The binder covers a patch of loops, strands and short helical stretches on a putative polyhydroxyalkanoic acid system protein from Gammaproteobacteria. This surface mixes hydrophobic side chains with glycines and a few charged groups. The binder is an antibody Fv, made of heavy chain (HC) and light chain (LC) variable domains.

Target sequence: MSHIVVERQHSLERDVVRSLAEDLAESLSRQYDIRYRWHDDVIVFKRVGAHGRVIVDEQRVRVELDLGFLLMAFERTIQDEIENTLDEKLNA

Starting design: VH: QVQLKQSGAELVRPGASVKLSCKASGYTFNDLVLNWLKKRPGQGLEWIARIILFLDFTYYNENFKDKATLTAEKSSSNVYMQLSSLTSEDSAVYFCARTYVSEDDPDHYALDVWGTGTTVTVSS VL: DIVMTQSQKFMSTSGGDRVSITCKTSQNVRNFVAWFQQKPGQSPKLLIYSASNRYTGVSDRFTGSGSGTEFIFTISYAQSEDLADYFCHQDLNLPPTFGAGTKLELK

Predicted structure:
Amino acid sequence: MSHIVVERQHSLERDVVRSLAEDLAESLSRQYDIRYRWHDDVIVFKRVGAHGRVIVDEQRVRVELDLGFLLMAFERTIQDEIENTLDEKLNA
Amino acid sequence: QVQLKQSGAELVRPGASVKLSCKASGYTFNDLVLNWLKKRPGQGLEWIARIILFLDFTYYNENFKDKATLTAEKSSSNVYMQLSSLTSEDSAVYFCARTYVSEDDPDHYALDVWGTGTTVTVSS
Amino acid sequence: DIVMTQSQKFMSTSGGDRVSITCKTSQNVRNFVAWFQQKPGQSPKLLIYSASNRYTGVSDRFTGSGSGTEFIFTISYAQSEDLADYFCHQDLNLPPTFGAGTKLELK
Repeated sequence: MSHIVVERQHSLERDVVRSLAEDLAESLSRQYDIRYRWHDDVIVFKRVGAHGRVIVDEQRVRVELDLGFLLMAFERTIQDEIENTLDEKLNA
Repeated sequence: QVQLKQSGAELVRPGASVKLSCKASGYTFNDLVLNWLKKRPGQGLEWIARIILFLDFTYYNENFKDKATLTAEKSSSNVYMQLSSLTSEDSAVYFCARTYVSEDDPDHYALDVWGTGTTVTVSS
Repeated sequence: DIVMTQSQKFMSTSGGDRVSITCKTSQNVRNFVAWFQQKPGQSPKLLIYSASNRYTGVSDRFTGSGSGTEFIFTISYAQSEDLADYFCHQDLNLPPTFGAGTKLELK
């Protein structure tokens, strides 16, 4: 089992950071067929072999993703993509 | 109801190749996680490979990566395993089996549905 | 590869008795162990998954316990339909591996 945690700070407005968080979730959905939905200020991921969330608050974005045995081979690739996307989006 | 239907018995000569099939029904094919396993008398099952349809990705047991190749045909809901360069060591019953994974808890998974097996006999 | 060891190749029952089969693993597999029943000429049947969870439709006479490196499968009172081969399986680490099996026979 693999557990990914990526956290970054930000000073963006709530609507802006929520839009960026959803862009990340859509990218993961397209690449790994990971479904998501919003629950308040948290995106919840749910798919065969993966559970997780993106927590959006005033000061940070935190991605927590548990990869089951189906996706374990993709752990580093997924983590790198999350880090690169957050670094790009939050620093633009 | 999920069912896995396997192709019939094979009698083949050494050095040949054989292609076994496993047809899935009663389940969304793209969600399928399908395994192939080998059973010889007096031995435990050996896991050969696992294909994950929604990732279009196959995990292979290192001992079988030069022996077995998995492919899928979505239009017919078939998964195939080709065994190459057959020897007497390849004579066995080969099973396909689904890995069920709980949507509520990804740590809950099991080989819950099995095909009836395909006997491969490599003649001398 | 993780070795799954079932120390008893055969076990005998007179019927109505409790039967326990032990499976030891060469590495910690947490609770990612399943137990299967196989009768001659048939495919394996899943009985227990995640060490202790009964699969749907499986009799409550069958139980599993353990974690880490030692797992126990128990038939609370054996019946004639329980005469079969029983084997453990881990699927935490690739490659998934299986025990060699324990054959339950009538004495």

All structures and binding effects described here are computed, and none is measured. Numbering runs sequentially along each chain and follows no antibody scheme. Binder residues carry HC or LC, and residues without a chain label belong to the target. Each design is made from the best design so far and compared with it.

## Design 1: HC position 57

Changing HC phenylalanine 57 to isoleucine, in CDR-H2, is predicted to impair binding. An aromatic ring gives way to a smaller, branched side chain. Neither this design nor the starting one can be placed reliably on the target, so contacts cannot explain the loss.

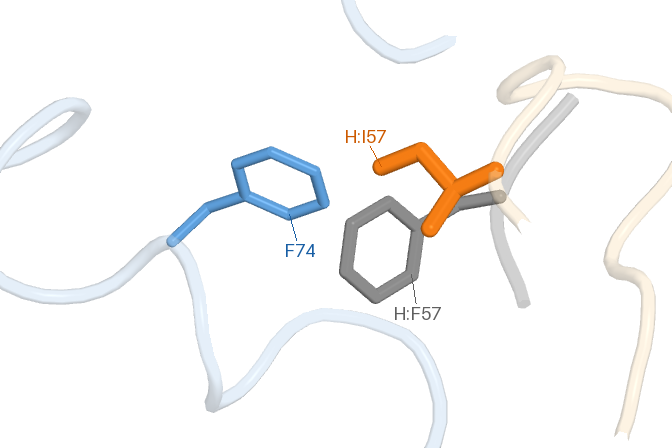
HC phenylalanine 57 to isoleucine is shown with target Phe74, with the old side chain in gray, the new one in orange and the target in blue. In every panel, a dashed line is a polar contact in that particular model; the text counts only contacts that most of the models share.

## Design 2: HC position 57

With HC phenylalanine 57 to glutamine, predicted binding is reduced. The placement is still uncertain, but since both a hydrophobic and a polar replacement fall short, the ring itself may be useful.

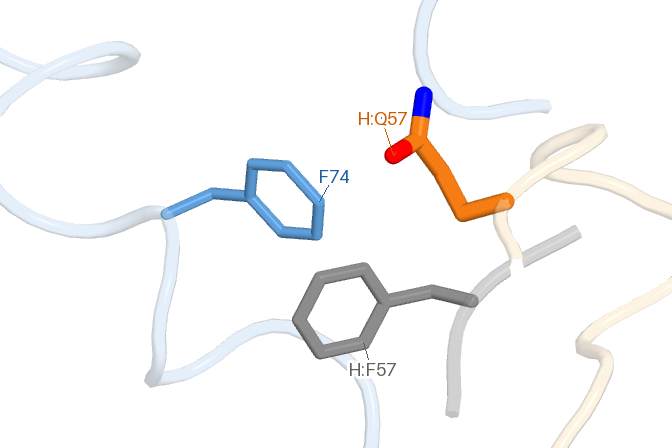
HC phenylalanine 57 to glutamine is shown with target Phe74.

## Design 3: HC position 33

HC valine 33 to threonine, in CDR-H1, leaves predicted binding about unchanged. A hydroxyl replaces a methyl with little change in shape, and no dependable binding geometry emerges. The valine stays.

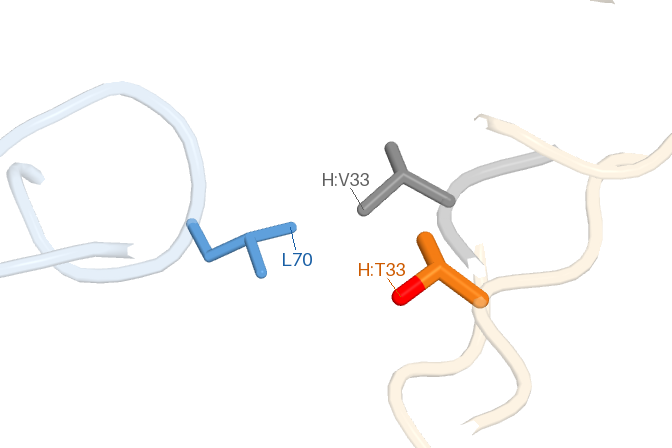
HC valine 33 to threonine appears with target Leu70.

## Design 4: HC positions 52, 54 and 105, LC position 32

This design combines HC isoleucine 52 to phenylalanine, HC phenylalanine 54 to leucine, HC aspartate 105 to asparagine and LC phenylalanine 32 to glycine. It comes out behind in the prediction. Size and charge shift together, with no trustworthy contacts to single out a cause.

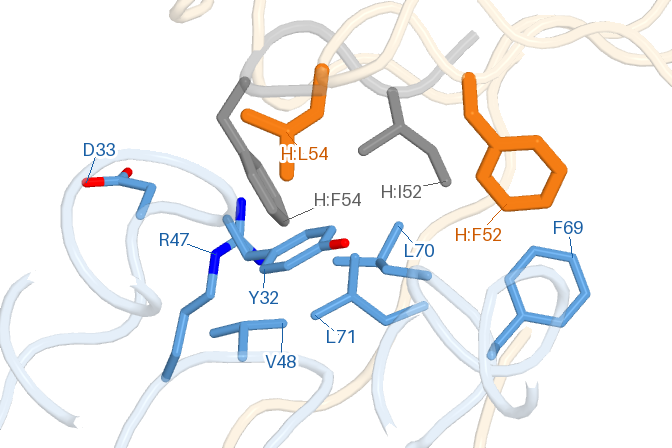
HC phenylalanine 54 to leucine and HC isoleucine 52 to phenylalanine appear with target residues including Arg47, Val48 and Leu71.

## Design 5: HC positions 54, 59, 99 and 107

HC phenylalanine 54 to valine, HC tyrosine 59 to serine, HC threonine 99 to glutamine and HC aspartate 107 to phenylalanine give a design predicted to bind worse. CDR-H2 loses two rings while CDR-H3 gains one, but the complex remains too uncertain to say which matters.

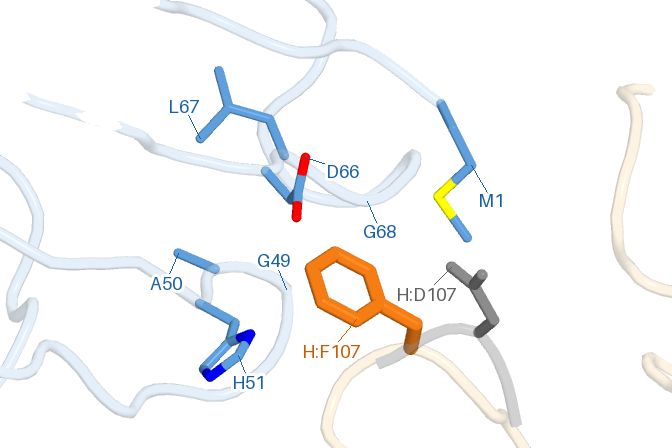
HC aspartate 107 to phenylalanine is drawn with target Met1, Gly49 to His51 and Asp66 to Gly68.

## Design 6: HC position 59

After HC tyrosine 59 to leucine, predicted binding is essentially unchanged. Trading the ring and hydroxyl for an aliphatic group does not settle the binder on the target.

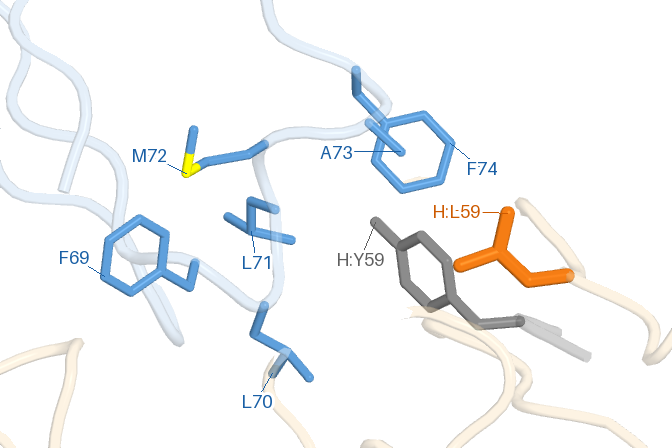
HC tyrosine 59 to leucine is shown with target Phe69 to Phe74.

## Design 7: HC position 59

HC tyrosine 59 to methionine comes out about level in the prediction. While the binder lacks a defined placement, this position seems tolerant of both branched and flexible hydrophobic side chains. The tyrosine stays.

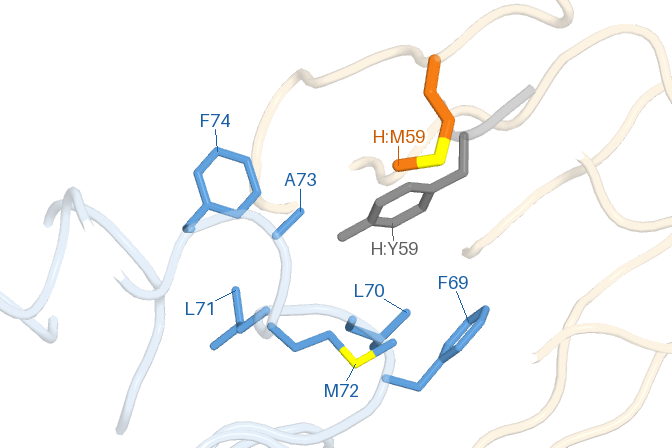
HC tyrosine 59 to methionine is shown with target Phe69 to Phe74.

## Design 8: HC position 31

Changing HC aspartate 31 to glutamine makes little difference to predicted binding. A negative charge is removed, and the glutamine finds no consistent partner on the target. The starting sequence remains the best design so far.

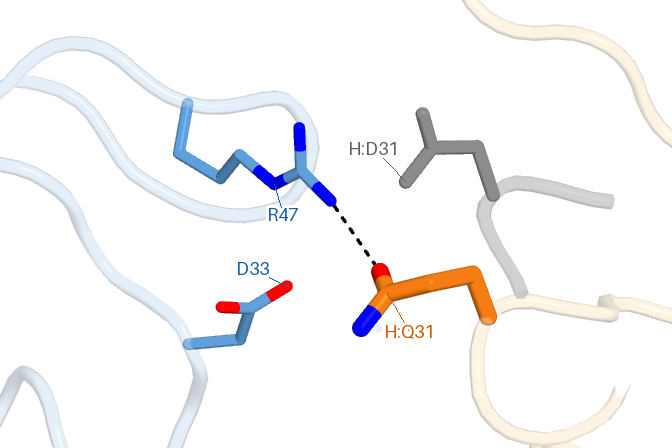
HC aspartate 31 to glutamine appears with target Asp33 and Arg47.

## Design 9: HC position 106

With HC proline 106 to isoleucine, in CDR-H3, the design is predicted to bind far better. The previously uncertain complex now has a defined geometry, in which HC Ile106 nestles against target Met1, Gly49, Ala50, His51, Asp66, Leu67 and Gly68.

Glycine and alanine leave room near the target's backbone, which a branched hydrophobic side chain can plausibly fill. Removing proline also frees the loop's backbone, so both effects may contribute. The change is carried forward.

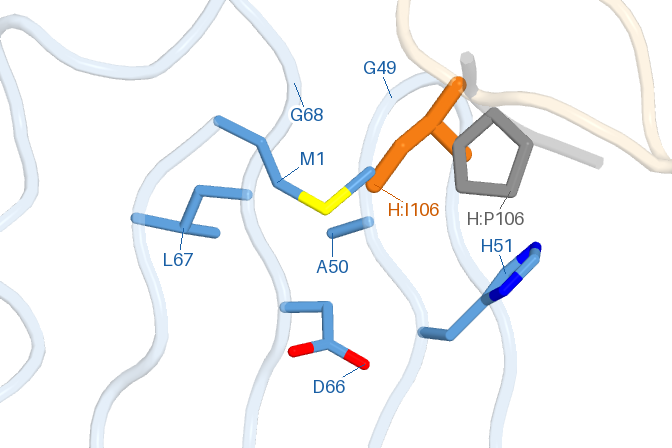
HC proline 106 to isoleucine is drawn with target Met1, Gly49 to His51 and Asp66 to Gly68.

## Design 10: HC positions 99 and 103, LC positions 91 and 93

HC threonine 99 to isoleucine, HC glutamate 103 to aspartate, LC aspartate 91 to glycine and LC asparagine 93 to glutamine together reduce predicted binding.

HC Asp103 keeps a backbone hydrogen bond to target His51 and adds a salt bridge to Arg47 and a hydrogen bond to the Val48 backbone. HC Asp104 pairs with Lys46, while the altered LC residues make little or no contact. However, HC residue 99 shifts from Leu70 to Phe69, HC Arg50 leaves Leu70, HC Ile52 leaves Leu71 and HC Asn30 leaves Asp33. The new polar contacts, which compete with water, may not repay the lost packing.

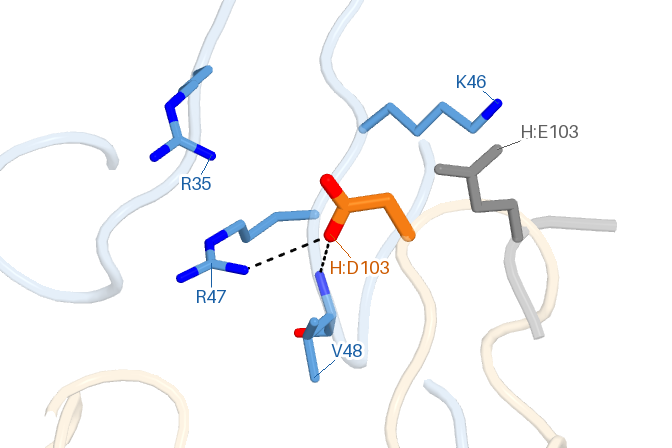
HC glutamate 103 to aspartate appears with target Arg35, Lys46, Arg47 and Val48.

## Design 11: HC position 54

HC phenylalanine 54 to serine is predicted to impair binding severely. The ring lies against target Arg47 and Val48, and with serine the binder no longer has a reliable placement. A small polar group probably cannot cover the valine and the arginine's hydrocarbon stem.

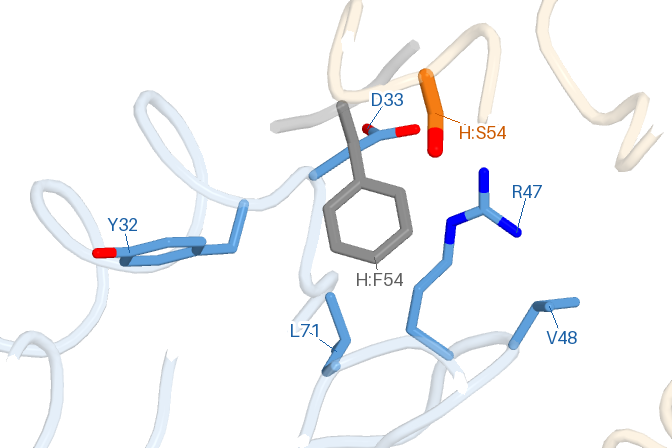
HC phenylalanine 54 to serine is shown with target Tyr32, Asp33, Arg47, Val48 and Leu71.

## Design 12: HC position 52

HC isoleucine 52 to asparagine comes out far behind in the prediction. Isoleucine rests on target Leu71, whereas asparagine leaves the whole complex uncertain. The two are similar in size, so the likely cost is an amide facing a hydrophobic surface.

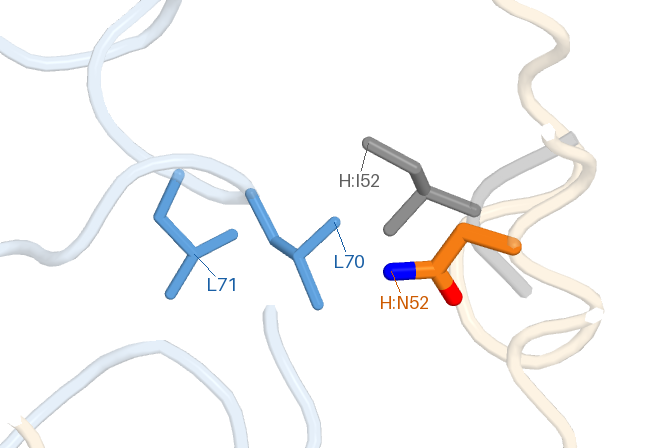
HC isoleucine 52 to asparagine appears with target Leu70 and Leu71.

## Design 13: HC position 52

The design with HC isoleucine 52 to leucine is inferior by the score. Packing against target Leu71 gives way to glancing contact with Leu70 and Leu71, and HC Thr99 loses Leu70, although HC Asp31 gains a salt bridge to Arg35. Moving the side chain's branch point seems to loosen the fit in this setting.

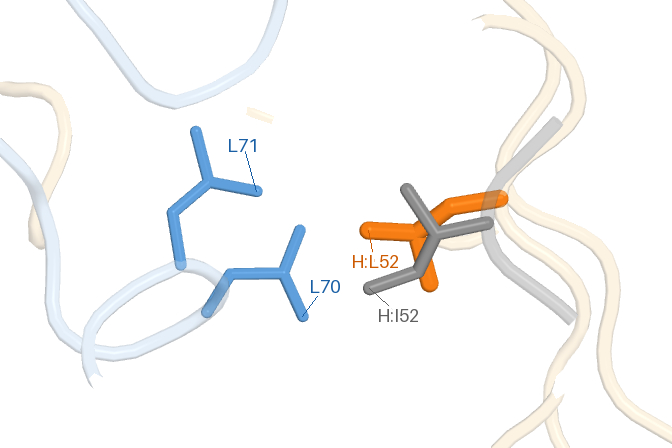
HC isoleucine 52 to leucine appears with target Leu70 and Leu71.

## Design 14: HC positions 33, 52, 54 and 58

HC valine 33 to isoleucine, HC isoleucine 52 to leucine, HC phenylalanine 54 to tryptophan and HC threonine 58 to valine together improve predicted binding.

HC Trp54 keeps target Arg47 and Val48 and extends to Asp33. HC Ile33 and HC Leu52 only graze the target, and HC Val58 has no lasting contact. Elsewhere, HC Phe57 gains Ala73, and HC Asp107 meets Gly68 and hydrogen bonds to the Met1 backbone, while HC Asn30, HC Arg50 and HC Glu103 give up contacts.

The broader ring is a plausible contributor, but no change can be credited alone. All four are carried forward, including the leucine that is unfavorable by itself.

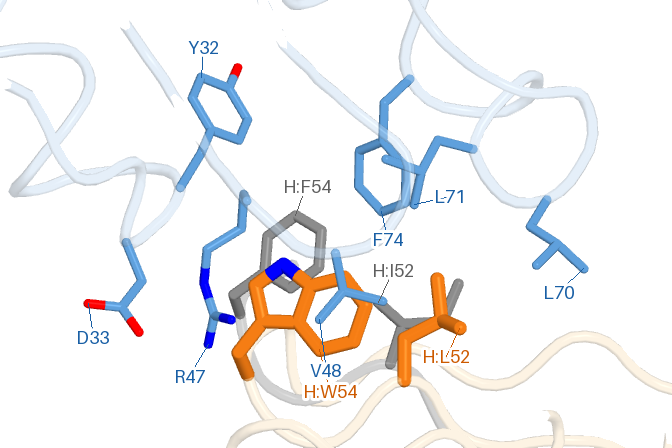
HC phenylalanine 54 to tryptophan and HC isoleucine 52 to leucine are drawn with target residues including Asp33, Arg47, Val48 and Leu71.

## Design 15: HC position 53

HC leucine 53 to threonine comes out ahead in the prediction. Neither side chain holds a contact with the target, but HC Tyr59 now packs against Leu70, and HC Asn30 loses a hydrogen bond to Asp33. The benefit is probably indirect, perhaps through the way CDR-H2 sits. This becomes the best design so far.

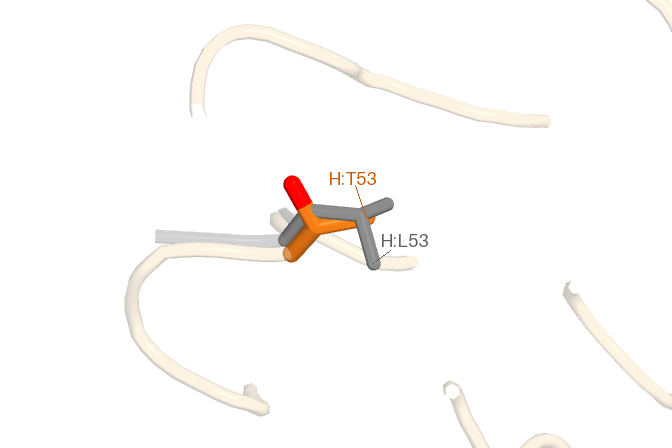
HC leucine 53 to threonine is shown with no target residue near enough to draw.

## Design 16: HC position 52

With HC leucine 52 to proline, predicted binding is greatly reduced. Proline sits against target Leu70, which leucine only brushes, but HC Tyr59 loses both its packing with Leu70 and its hydrogen bond to the Ala73 backbone. Proline's constrained backbone may distort CDR-H2, outweighing the local gain.

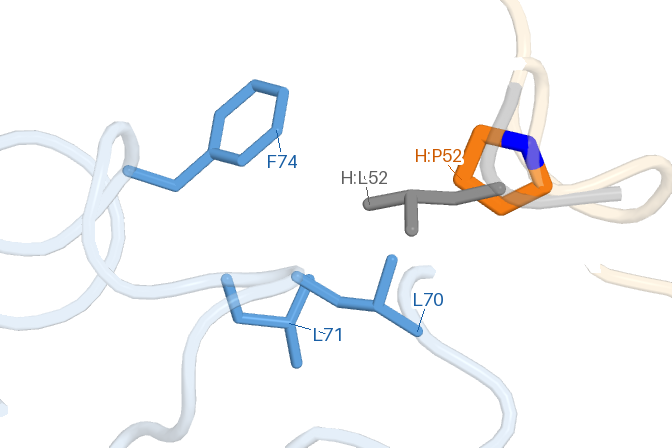
HC leucine 52 to proline appears with target Leu70, Leu71 and Phe74.

## Design 17: HC positions 33, 53 and 103, LC position 95

HC isoleucine 33 to threonine, HC threonine 53 to leucine, HC glutamate 103 to aspartate and LC proline 95 to threonine give a design predicted to bind far worse. Of the four original residues, only HC Ile33 steadily touches the target, at Val48, and afterward the placement is unreliable. Making that contact more polar and undoing Design 15 may both hurt, but the effects cannot be separated.

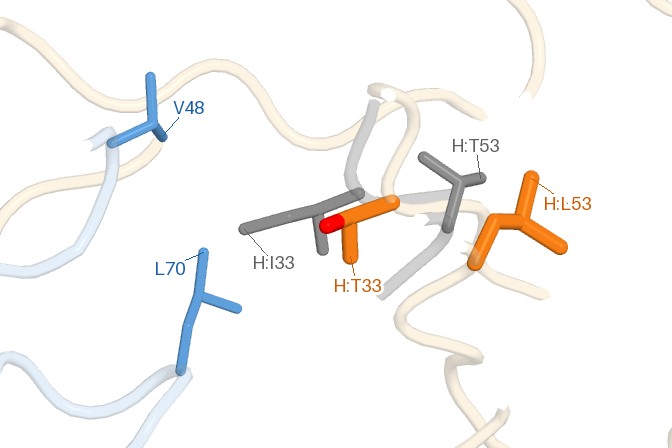
HC isoleucine 33 to threonine and HC threonine 53 to leucine are shown with target Val48 and Leu70.

## What the predictions favor

Design 15 is the best overall, with a well-defined modelled interface and far better predicted binding than the start. It carries HC Ile33, HC Leu52, HC Thr53, HC Trp54, HC Val58 and HC Ile106.

Final design: VH: QVQLKQSGAELVRPGASVKLSCKASGYTFNDLILNWLKKRPGQGLEWIARILTWLDFVYYNENFKDKATLTAEKSSSNVYMQLSSLTSEDSAVYFCARTYVSEDDIDHYALDVWGTGTTVTVSS VL: DIVMTQSQKFMSTSGGDRVSITCKTSQNVRNFVAWFQQKPGQSPKLLIYSASNRYTGVSDRFTGSGSGTEFIFTISYAQSEDLADYFCHQDLNLPPTFGAGTKLELK

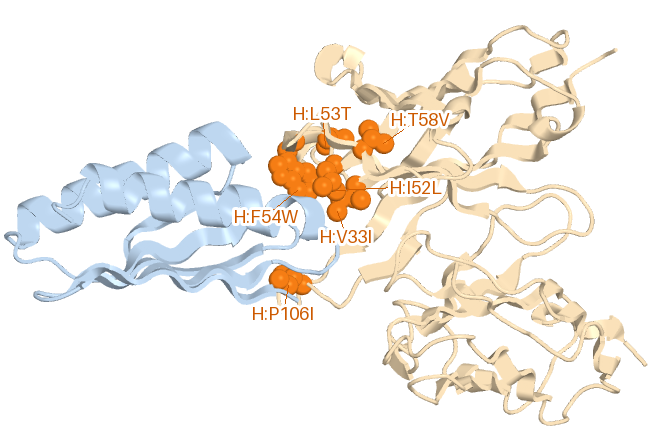
The whole complex shows the target in pale blue and the binder in pale orange, with side chains that differ from the start as orange spheres.

Above all, the predictions favor a branched hydrophobic residue, isoleucine, at HC 106, against the target surface around Gly49 and Gly68. They also favor a large aromatic at HC 54 over Arg47 and Val48, and phenylalanine at HC 57 beside Ala73 and Phe74. HC 52 suits an aliphatic side chain, with the fit depending on its neighbors, and HC 53 does better with threonine than leucine.

Around these positions, HC Tyr59, HC Thr99 and HC Tyr109 cover target Leu70, while LC Phe32 and LC Leu92 cover Phe69. HC Asp31 forms a salt bridge with Arg47, and HC Asp107 hydrogen bonds to the target backbone. These contacts are modelled, but their individual worth is not established.

The predictions argue against small polar residues at HC 52 or HC 54, proline at HC 52 or HC 106, and combinations that gain salt bridges at the expense of packing against target Leu70 and Leu71.